# Shaping a minibinder for a LytTR family domain

A lone tryptophan sits on one of the target's helices, beside a patch of phenylalanines, leucine and valine bordered by lysines and arginines. The target is a LytTR family transcriptional regulator DNA-binding domain-containing protein from Emticicia. The binder has 67 residues, with two helices joined by a long acidic loop.

Target sequence: MEANLTIENTLVHVGGRKKLPTRNIINMDADENYTIITMNTGQKIIVATTLKKIEAKVTDFKNFVRVNKSTILNTDYARLHENTFVLPDKRVVEFSRRKWKKFQTTIAQQAS

Starting binder: SPLPPEERQRLQLRSLVIYIKYLGPDDGDDAAAGDDGWDDDDDGNTTTTTRRRRRRIFLELIRRLLA

Backbone model:
Amino acid sequence: MEANLTIENTLVHVGGRKKLPTRNIINMDADENYTIITMNTGQKIIVATTLKKIEAKVTDFKNFVRVNKSTILNTDYARLHENTFVLPDKRVVEFSRRKWKKFQTTIAQQAS
Amino acid sequence: SPLPPEERQRLQLRSLVIYIKYLGPDDGDDAAAGDDGWDDDDDGNTTTTTRRRRRRIFLELIRRLLA
Repeated sequence: MEANLTIENTLVHVGGRKKLPTRNIINMDADENYTIITMNTGQKIIVATTLKKIEAKVTDFKNFVRVNKSTILNTDYARLHENTFVLPDKRVVEFSRRKWKKFQTTIAQQAS
Repeated sequence: SPLPPEERQRLQLRSLVIYIKYLGPDDGDDAAAGDDGWDDDDDGNTTTTTRRRRRRIFLELIRRLLA
């Protein structure tokens, strides 16, 4: 049944007067003064909007996370291996080793 | 009982996301010292109520992972 389809097809304003469906975005990479958005079709869209500004627009979606200085991922498309995320095109995106260790320590403290 | 592998992966990812966005020390981990982390002008998710709610969700997910 299609009762909740429109809620899950939310568009996000990414800049350059572009609105993109959040579920079709795989990842977004900072490149100097631009952000490169990779869609699930393989299309790359370039916008003159900072990654920080885009992060603020997607922060309420549980699937989007900024994993390092240069990259926001949609975790629906990523697999986690240690402190790295593997994307559908086999790219590996590193999450900070320091923050990864703190996350692991936090988990260990909950087990005690 | 152990979680199926696919479900376990999803919980690990969800837990890490909540940690990164709401609970992690990216601003409390000597944010002035290294300065090789992320920008530190982000204060959109610093409300105590939001952080407390996200911590409860995180702990529930971790409890399921450790079960």

All structures and binding effects here are model predictions, and experiments might show something different. Each trial mutates the working design, the best binder so far, and is compared with it.

## The first helix and the loop

Trial 1. What does V17A do in the binder's first helix, where valine rests against the target's Val65 and Thr75?

Result: Predicted affinity increases, and Ala17 enters the working design. It keeps Val65 and gives up Thr75. Binder Gln12 reaches target Leu80, while some contacts of the loop and second helix disappear. The smaller side chain may let the helix settle more comfortably.

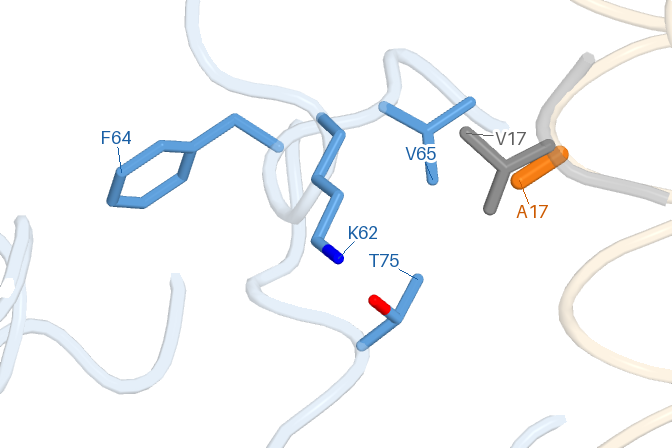
V17A near target Val65 and Thr75, with the old side chain gray, the new one orange and target residues blue. Throughout, dashed lines are the polar contacts of just the one model drawn; a bond that most other predictions lack is treated as absent in the text.

Trial 2. How does Q9H/R10L/D36E/D41T fare? Binder Gln9 grazes target Arg79 and Leu80, and Arg10 hydrogen-bonds to the target's Ala78 backbone. Binder Asp36 brushes target Lys99, and Asp41 meets target Lys52.

Result: Predicted affinity is about the same, so the working design stays. His9 lies against Arg79 and Leu80 and hydrogen-bonds to the Leu80 backbone, while the other new residues have no lasting contacts. Gains and losses may cancel.

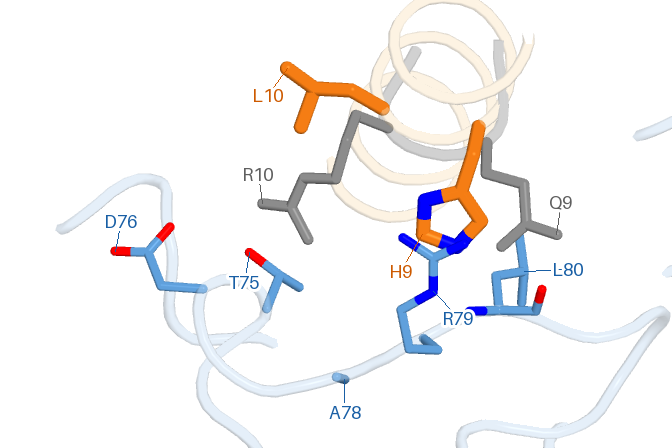
Q9H and R10L near target Ala78, Arg79 and Leu80.

Trial 3. What follows from L13I/Y19F/I20Q/D36A? Binder Leu13 touches target Thr75, Leu80 and Phe85, Tyr19 touches target Phe103 and Thr106, and Ile20 touches target Val65 and Phe95. Binder Asp36 skims target Lys99.

Result: The set is expected to hurt and is dropped. The pose shifts, though Ile13 keeps the same partners. Phe19 trades Thr106 for Lys102, Gln20 loses Val65, and Ala36 has no stable contact. A polar glutamine in a greasy spot is a plausible cause, but it is not tested alone.

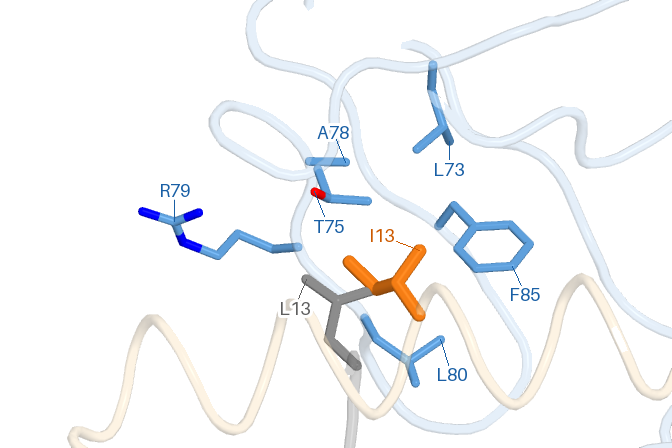
L13I beside target Thr75, Leu80 and Phe85.

Trial 4. Does D41N matter, given that this binder loop aspartate lies against target Lys52?

Result: The predicted effect is neutral, and the mutation is set aside. Asn41 only grazes Lys52, which suggests that a negative charge here contributes little.

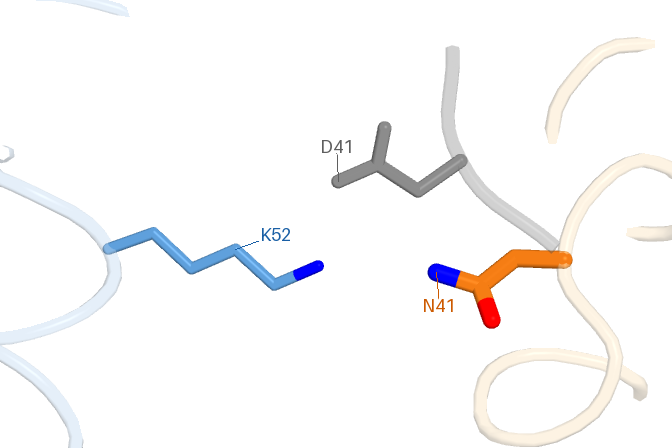
D41N near target Lys52, with the old binder laid onto the new pose.

Trial 5. What about D43E, at a loop position with no lasting target contact?

Result: Predicted affinity holds level, and Asp43 stays. Glu43 keeps the charge and likewise finds no partner. Binder Tyr19 loses target Thr106 without evident cost.

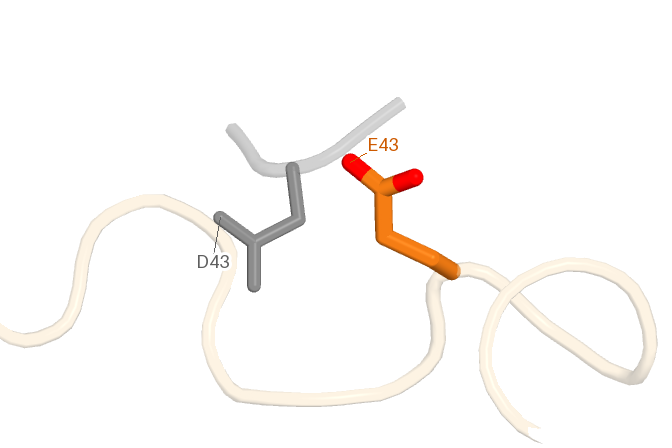
D43E, with the old binder laid onto the new pose and no target residue close enough to draw.

Trial 6. What happens with P25A, when this loop proline has no stable hold on the target in the working design?

Result: No real change in affinity is predicted, so Pro25 remains. Ala25 also stays clear of the target, while binder Gln9 gains target Arg79. Proline's rigidity seems dispensable here.

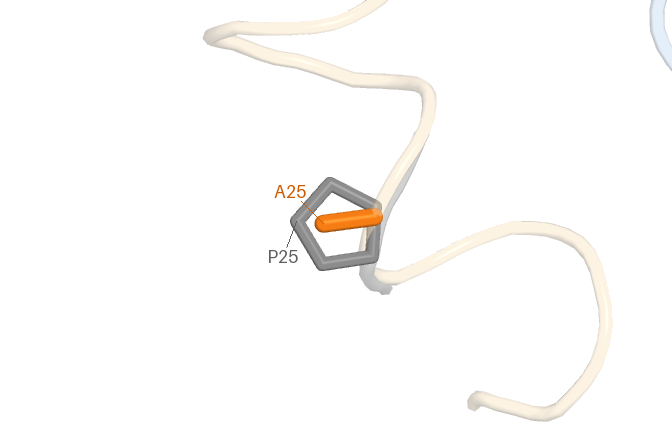
P25A, with no target residue close enough to draw.

## Both helices and the link between them

Trial 7. How does S15A/D41N/G44A/T46P fare? Binder Ser15 touches target Phe103, and Asp41 touches target Lys52. Binder Gly44 and Thr46, where the loop joins the second helix, have no persistent contacts.

Result: This is expected to be a stronger binder, and all four mutations carry forward. Ala15 keeps Phe103, and the other three have no steady partners. The pose shifts, bringing binder Gln9, Arg14 and Lys21 against target Leu80, Lys62 and Val65, respectively. Alanine favors helices and suits an aromatic neighbor, and proline may stabilize a helix's start. The credit cannot be divided, though D41N alone was neutral.

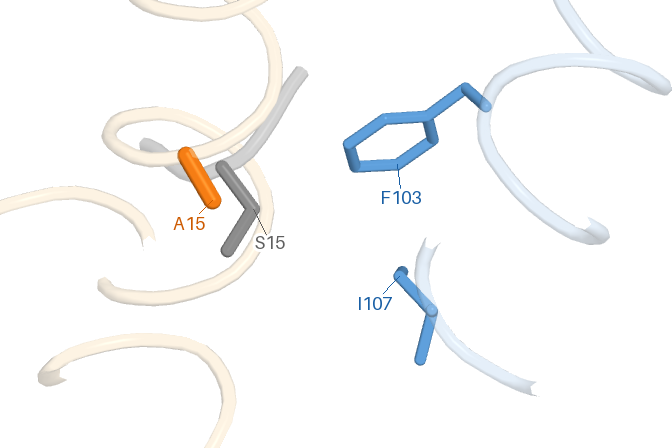
S15A beside target Phe103 and Ile107.

Trial 8. What does I62A do in the second helix, where isoleucine meets target Ile107 and Gln110?

Result: The predicted effect is positive, and Ala62 joins the working design. It keeps both partners, and binder Phe58 now reaches Ile107 too. Less bulk probably lets the binder and target helices fit together more closely.

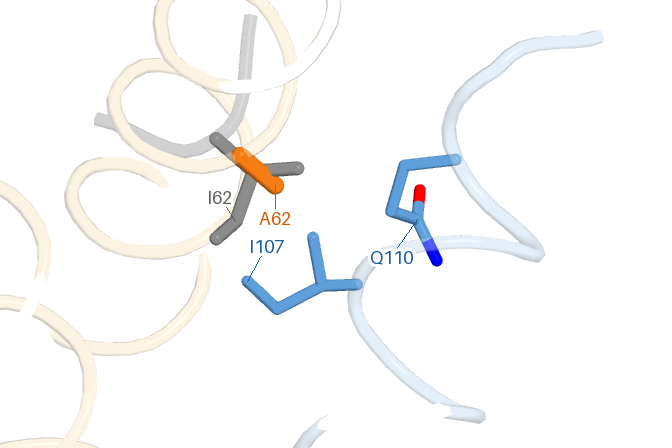
I62A against target Ile107 and Gln110.

Trial 9. What comes of R14Y/L16S/I20V/A31E? Binder Arg14 lies near the like-charged target Lys62. Binder Leu16 nestles among target Leu80, Phe85, Phe95, Trp100 and Phe103, and Ile20 touches target Val65 and Phe95. Binder Ala31 has no regular partner.

Result: Predicted affinity decreases sharply, and the set is discarded. No reliable binding pose emerges, so new contacts cannot be described. A small polar serine in the hydrophobic pocket is the likeliest culprit, though the other mutations may contribute.

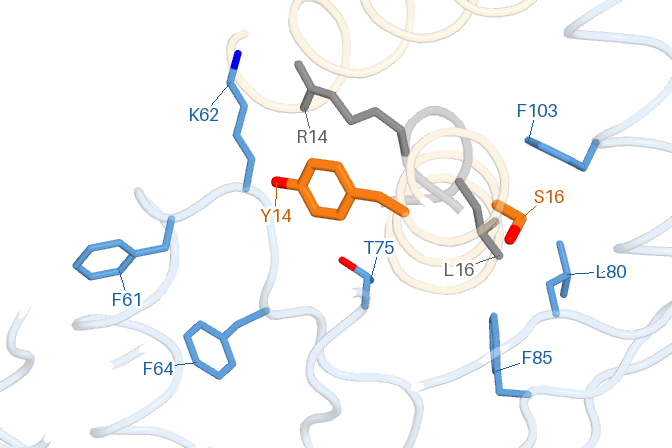
L16S and R14Y, with target residues including Lys62, Leu80, Phe85 and Phe103.

Trial 10. How does L66N affect the binder's tip, where leucine touches target Ile107, Ala108, Gln110 and Ala111?

Result: Binding is expected to be much the same, and Leu66 is retained. Asn66 keeps Ile107 and Ala111 and hydrogen-bonds to the Ile107 backbone. That bond may offset the lost packing.

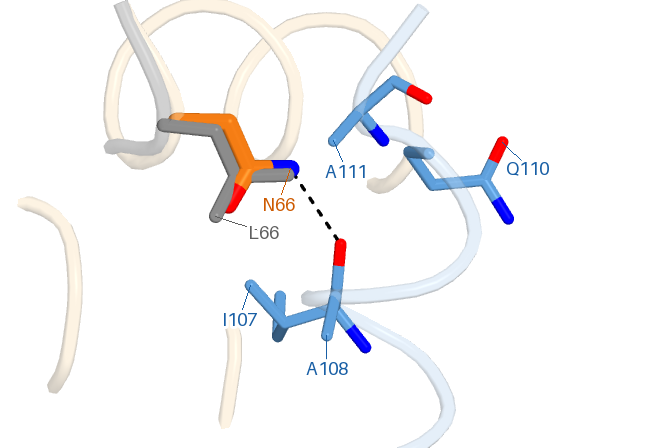
L66N near target Ile107, Ala108, Gln110 and Ala111.

Trial 11. What is the effect of R54Y, where the binder's arginine just brushes target Asp60?

Result: Predicted affinity is essentially unchanged, so Arg54 stays. Tyr54 has no lasting contact. The opposite charges were probably too loosely paired to matter.

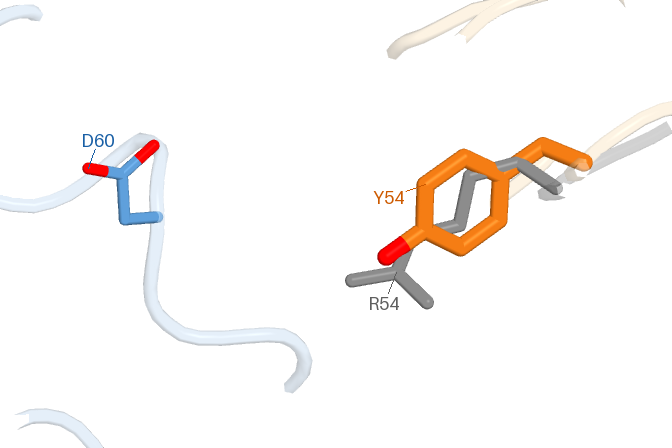
R54Y near target Asp60.

Trial 12. What does D29L do, replacing a loop aspartate that now has no steady partner?

Result: It is expected neither to help nor to hurt, and is not kept. Leu29 only skims target Arg66, probably burying too little surface to count.

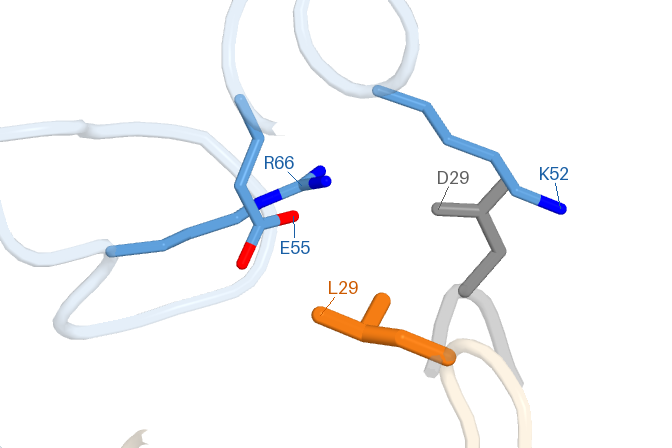
D29L near target Lys52, Glu55 and Arg66.

Trial 13. And T47S, early in the second helix, where threonine makes no stable target contact?

Result: The predicted effect is negligible, leaving the working design as it is. Ser47 also lacks a partner. A salt bridge appears between binder Arg10 and target Asp76, without evident benefit.

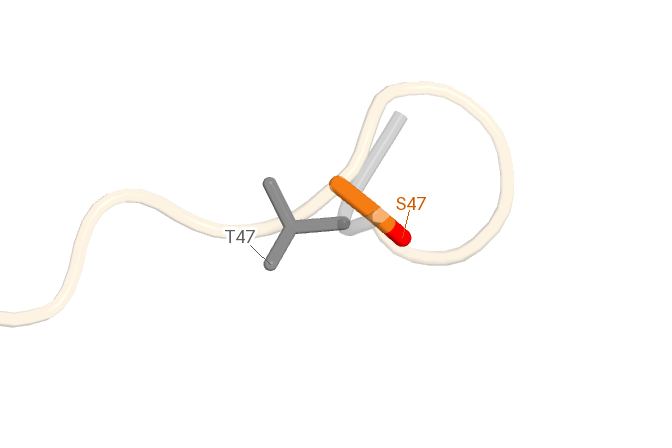
T47S, with no target residue close enough to draw.

## The aromatic patch and its rim

Trial 14. How does Q12M/A17V/Y19F/A62I fare? Binder Gln12 grazes target Leu80 and Phe103, and Ala17 touches target Val65. Binder Tyr19 meets target Lys102, Phe103 and Thr106, and Ala62 meets target Ile107 and Gln110.

Result: A weaker binder is expected, and the set is dropped. Met12 rests on Phe103, Phe19 loses Thr106, and Val17 and Ile62 gain no partners. Binder Leu16 loses target Trp100, while binder Phe58 and Leu66 lose Ile107. Restored bulk at 17 and 62 may hold the helices away, in line with the earlier single mutations.

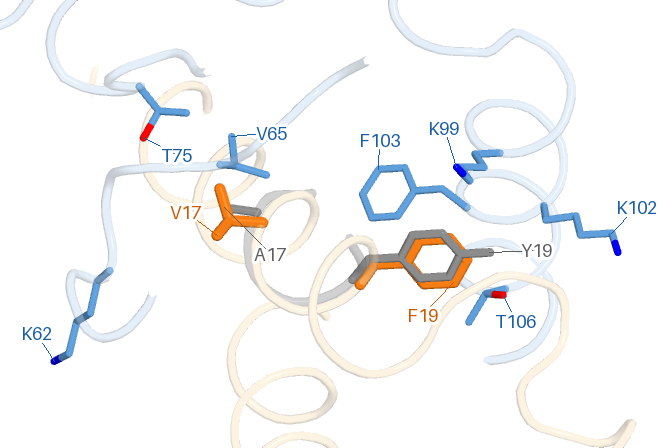
Y19F and A17V near target Val65, Lys102, Phe103 and Thr106.

Trial 15. What does L16V do on its own, in the pocket formed by target Leu80, Phe85, Phe95, Trp100 and Phe103?

Result: Predicted affinity decreases, so Leu16 stays. Val16 no longer reaches Phe85. Binder Ile20 picks up that contact, and Leu13 gains target Ala78 and Arg79, but these do not compensate. Valine is probably too short to fill the pocket, and it is less suited to a helix.

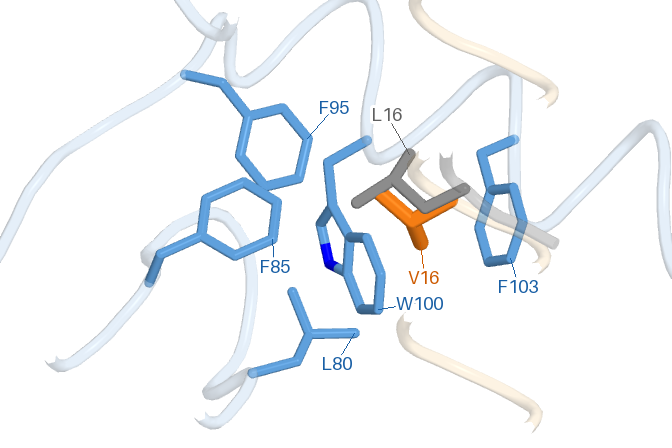
L16V among target Leu80, Phe85, Phe95, Trp100 and Phe103.

Trial 16. What follows from Y19L/A62F/R63E/L66Q? Binder Tyr19 lies on target Lys102, Phe103 and Thr106. Binder Ala62 and Leu66 share target Ile107 and Gln110, with Leu66 also touching target Ala108 and Ala111. Binder Arg63 has no lasting contact.

Result: The predicted effect is strongly negative, and none of these is kept. The complex has no dependable pose. Phenylalanine may crowd position 62, and leucine lacks the flat ring of Tyr19, but the causes cannot be separated.

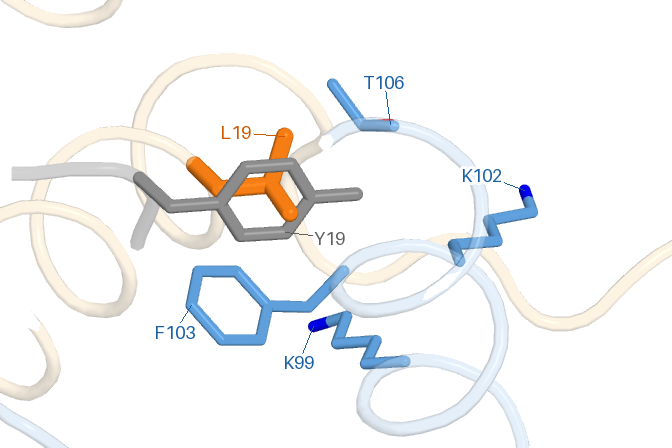
Y19L near target Lys99, Lys102, Phe103 and Thr106.

Trial 17. What does K21D do, where the binder's lysine lies on target Val65 and hydrogen-bonds to the backbone of target Thr59, Phe61 and Phe64?

Result: It is expected to hurt, and Lys21 remains. Asp21 keeps Val65 but loses the hydrogen bonds and sits near the like-charged target Glu55. New hydrogen bonds from binder Gln9 and Arg54 do not make up the loss. Lysine's long, positive side chain can donate to backbone carbonyls, which a charged aspartate cannot.

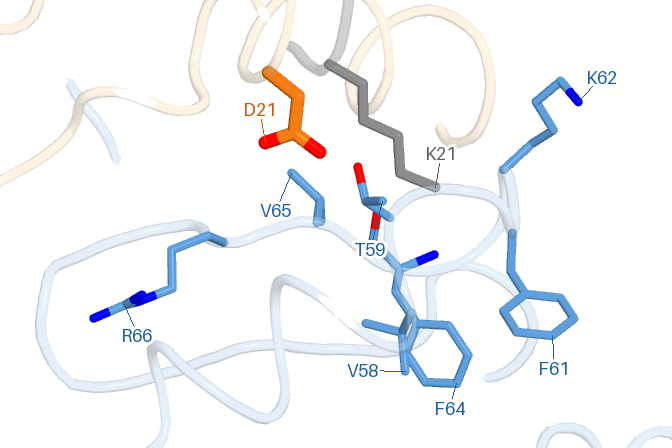
K21D near target Thr59, Phe61, Phe64 and Val65.

## The whole interface

The best design overall comes from trial 8 and carries S15A/V17A/D41N/G44A/T46P/I62A. It is expected to be a far stronger binder than the start, and its interface is predicted with confidence.

Final binder: SPLPPEERQRLQLRALAIYIKYLGPDDGDDAAAGDDGWDDNDDANPTTTTRRRRRRIFLELARRLLA

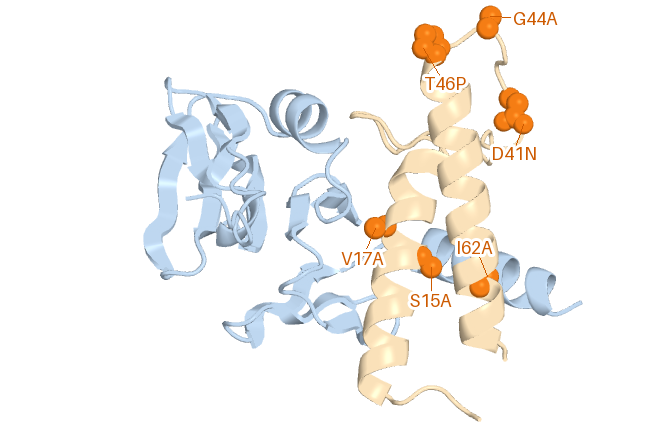
The final complex, with the target pale blue, the binder pale orange and side chains that differ from the start as orange spheres.

The predictions favor a hydrophobic center, with binder Leu16 filling the pocket beside target Trp100 and Phe103. Binder Leu13 and Ile20 flank it, and Tyr19 and Phe58 cover the target helix around Phe103 and Thr106, though these four are never mutated alone. At the rim, binder position 21 suits a long, positive hydrogen-bond donor such as lysine.

Alanine is favored at binder positions 17 and 62, facing target Val65 and Ile107. Ala15 has support only as part of a group. Binder position 66 accepts leucine or asparagine, and the single loop mutations tried make little predicted difference.

The changes to avoid are a shorter side chain at 16, an aspartate at 21 and added bulk at 17 or 62. Polar residues at 16 or 20 also look unfavorable, although that evidence comes from combined mutations.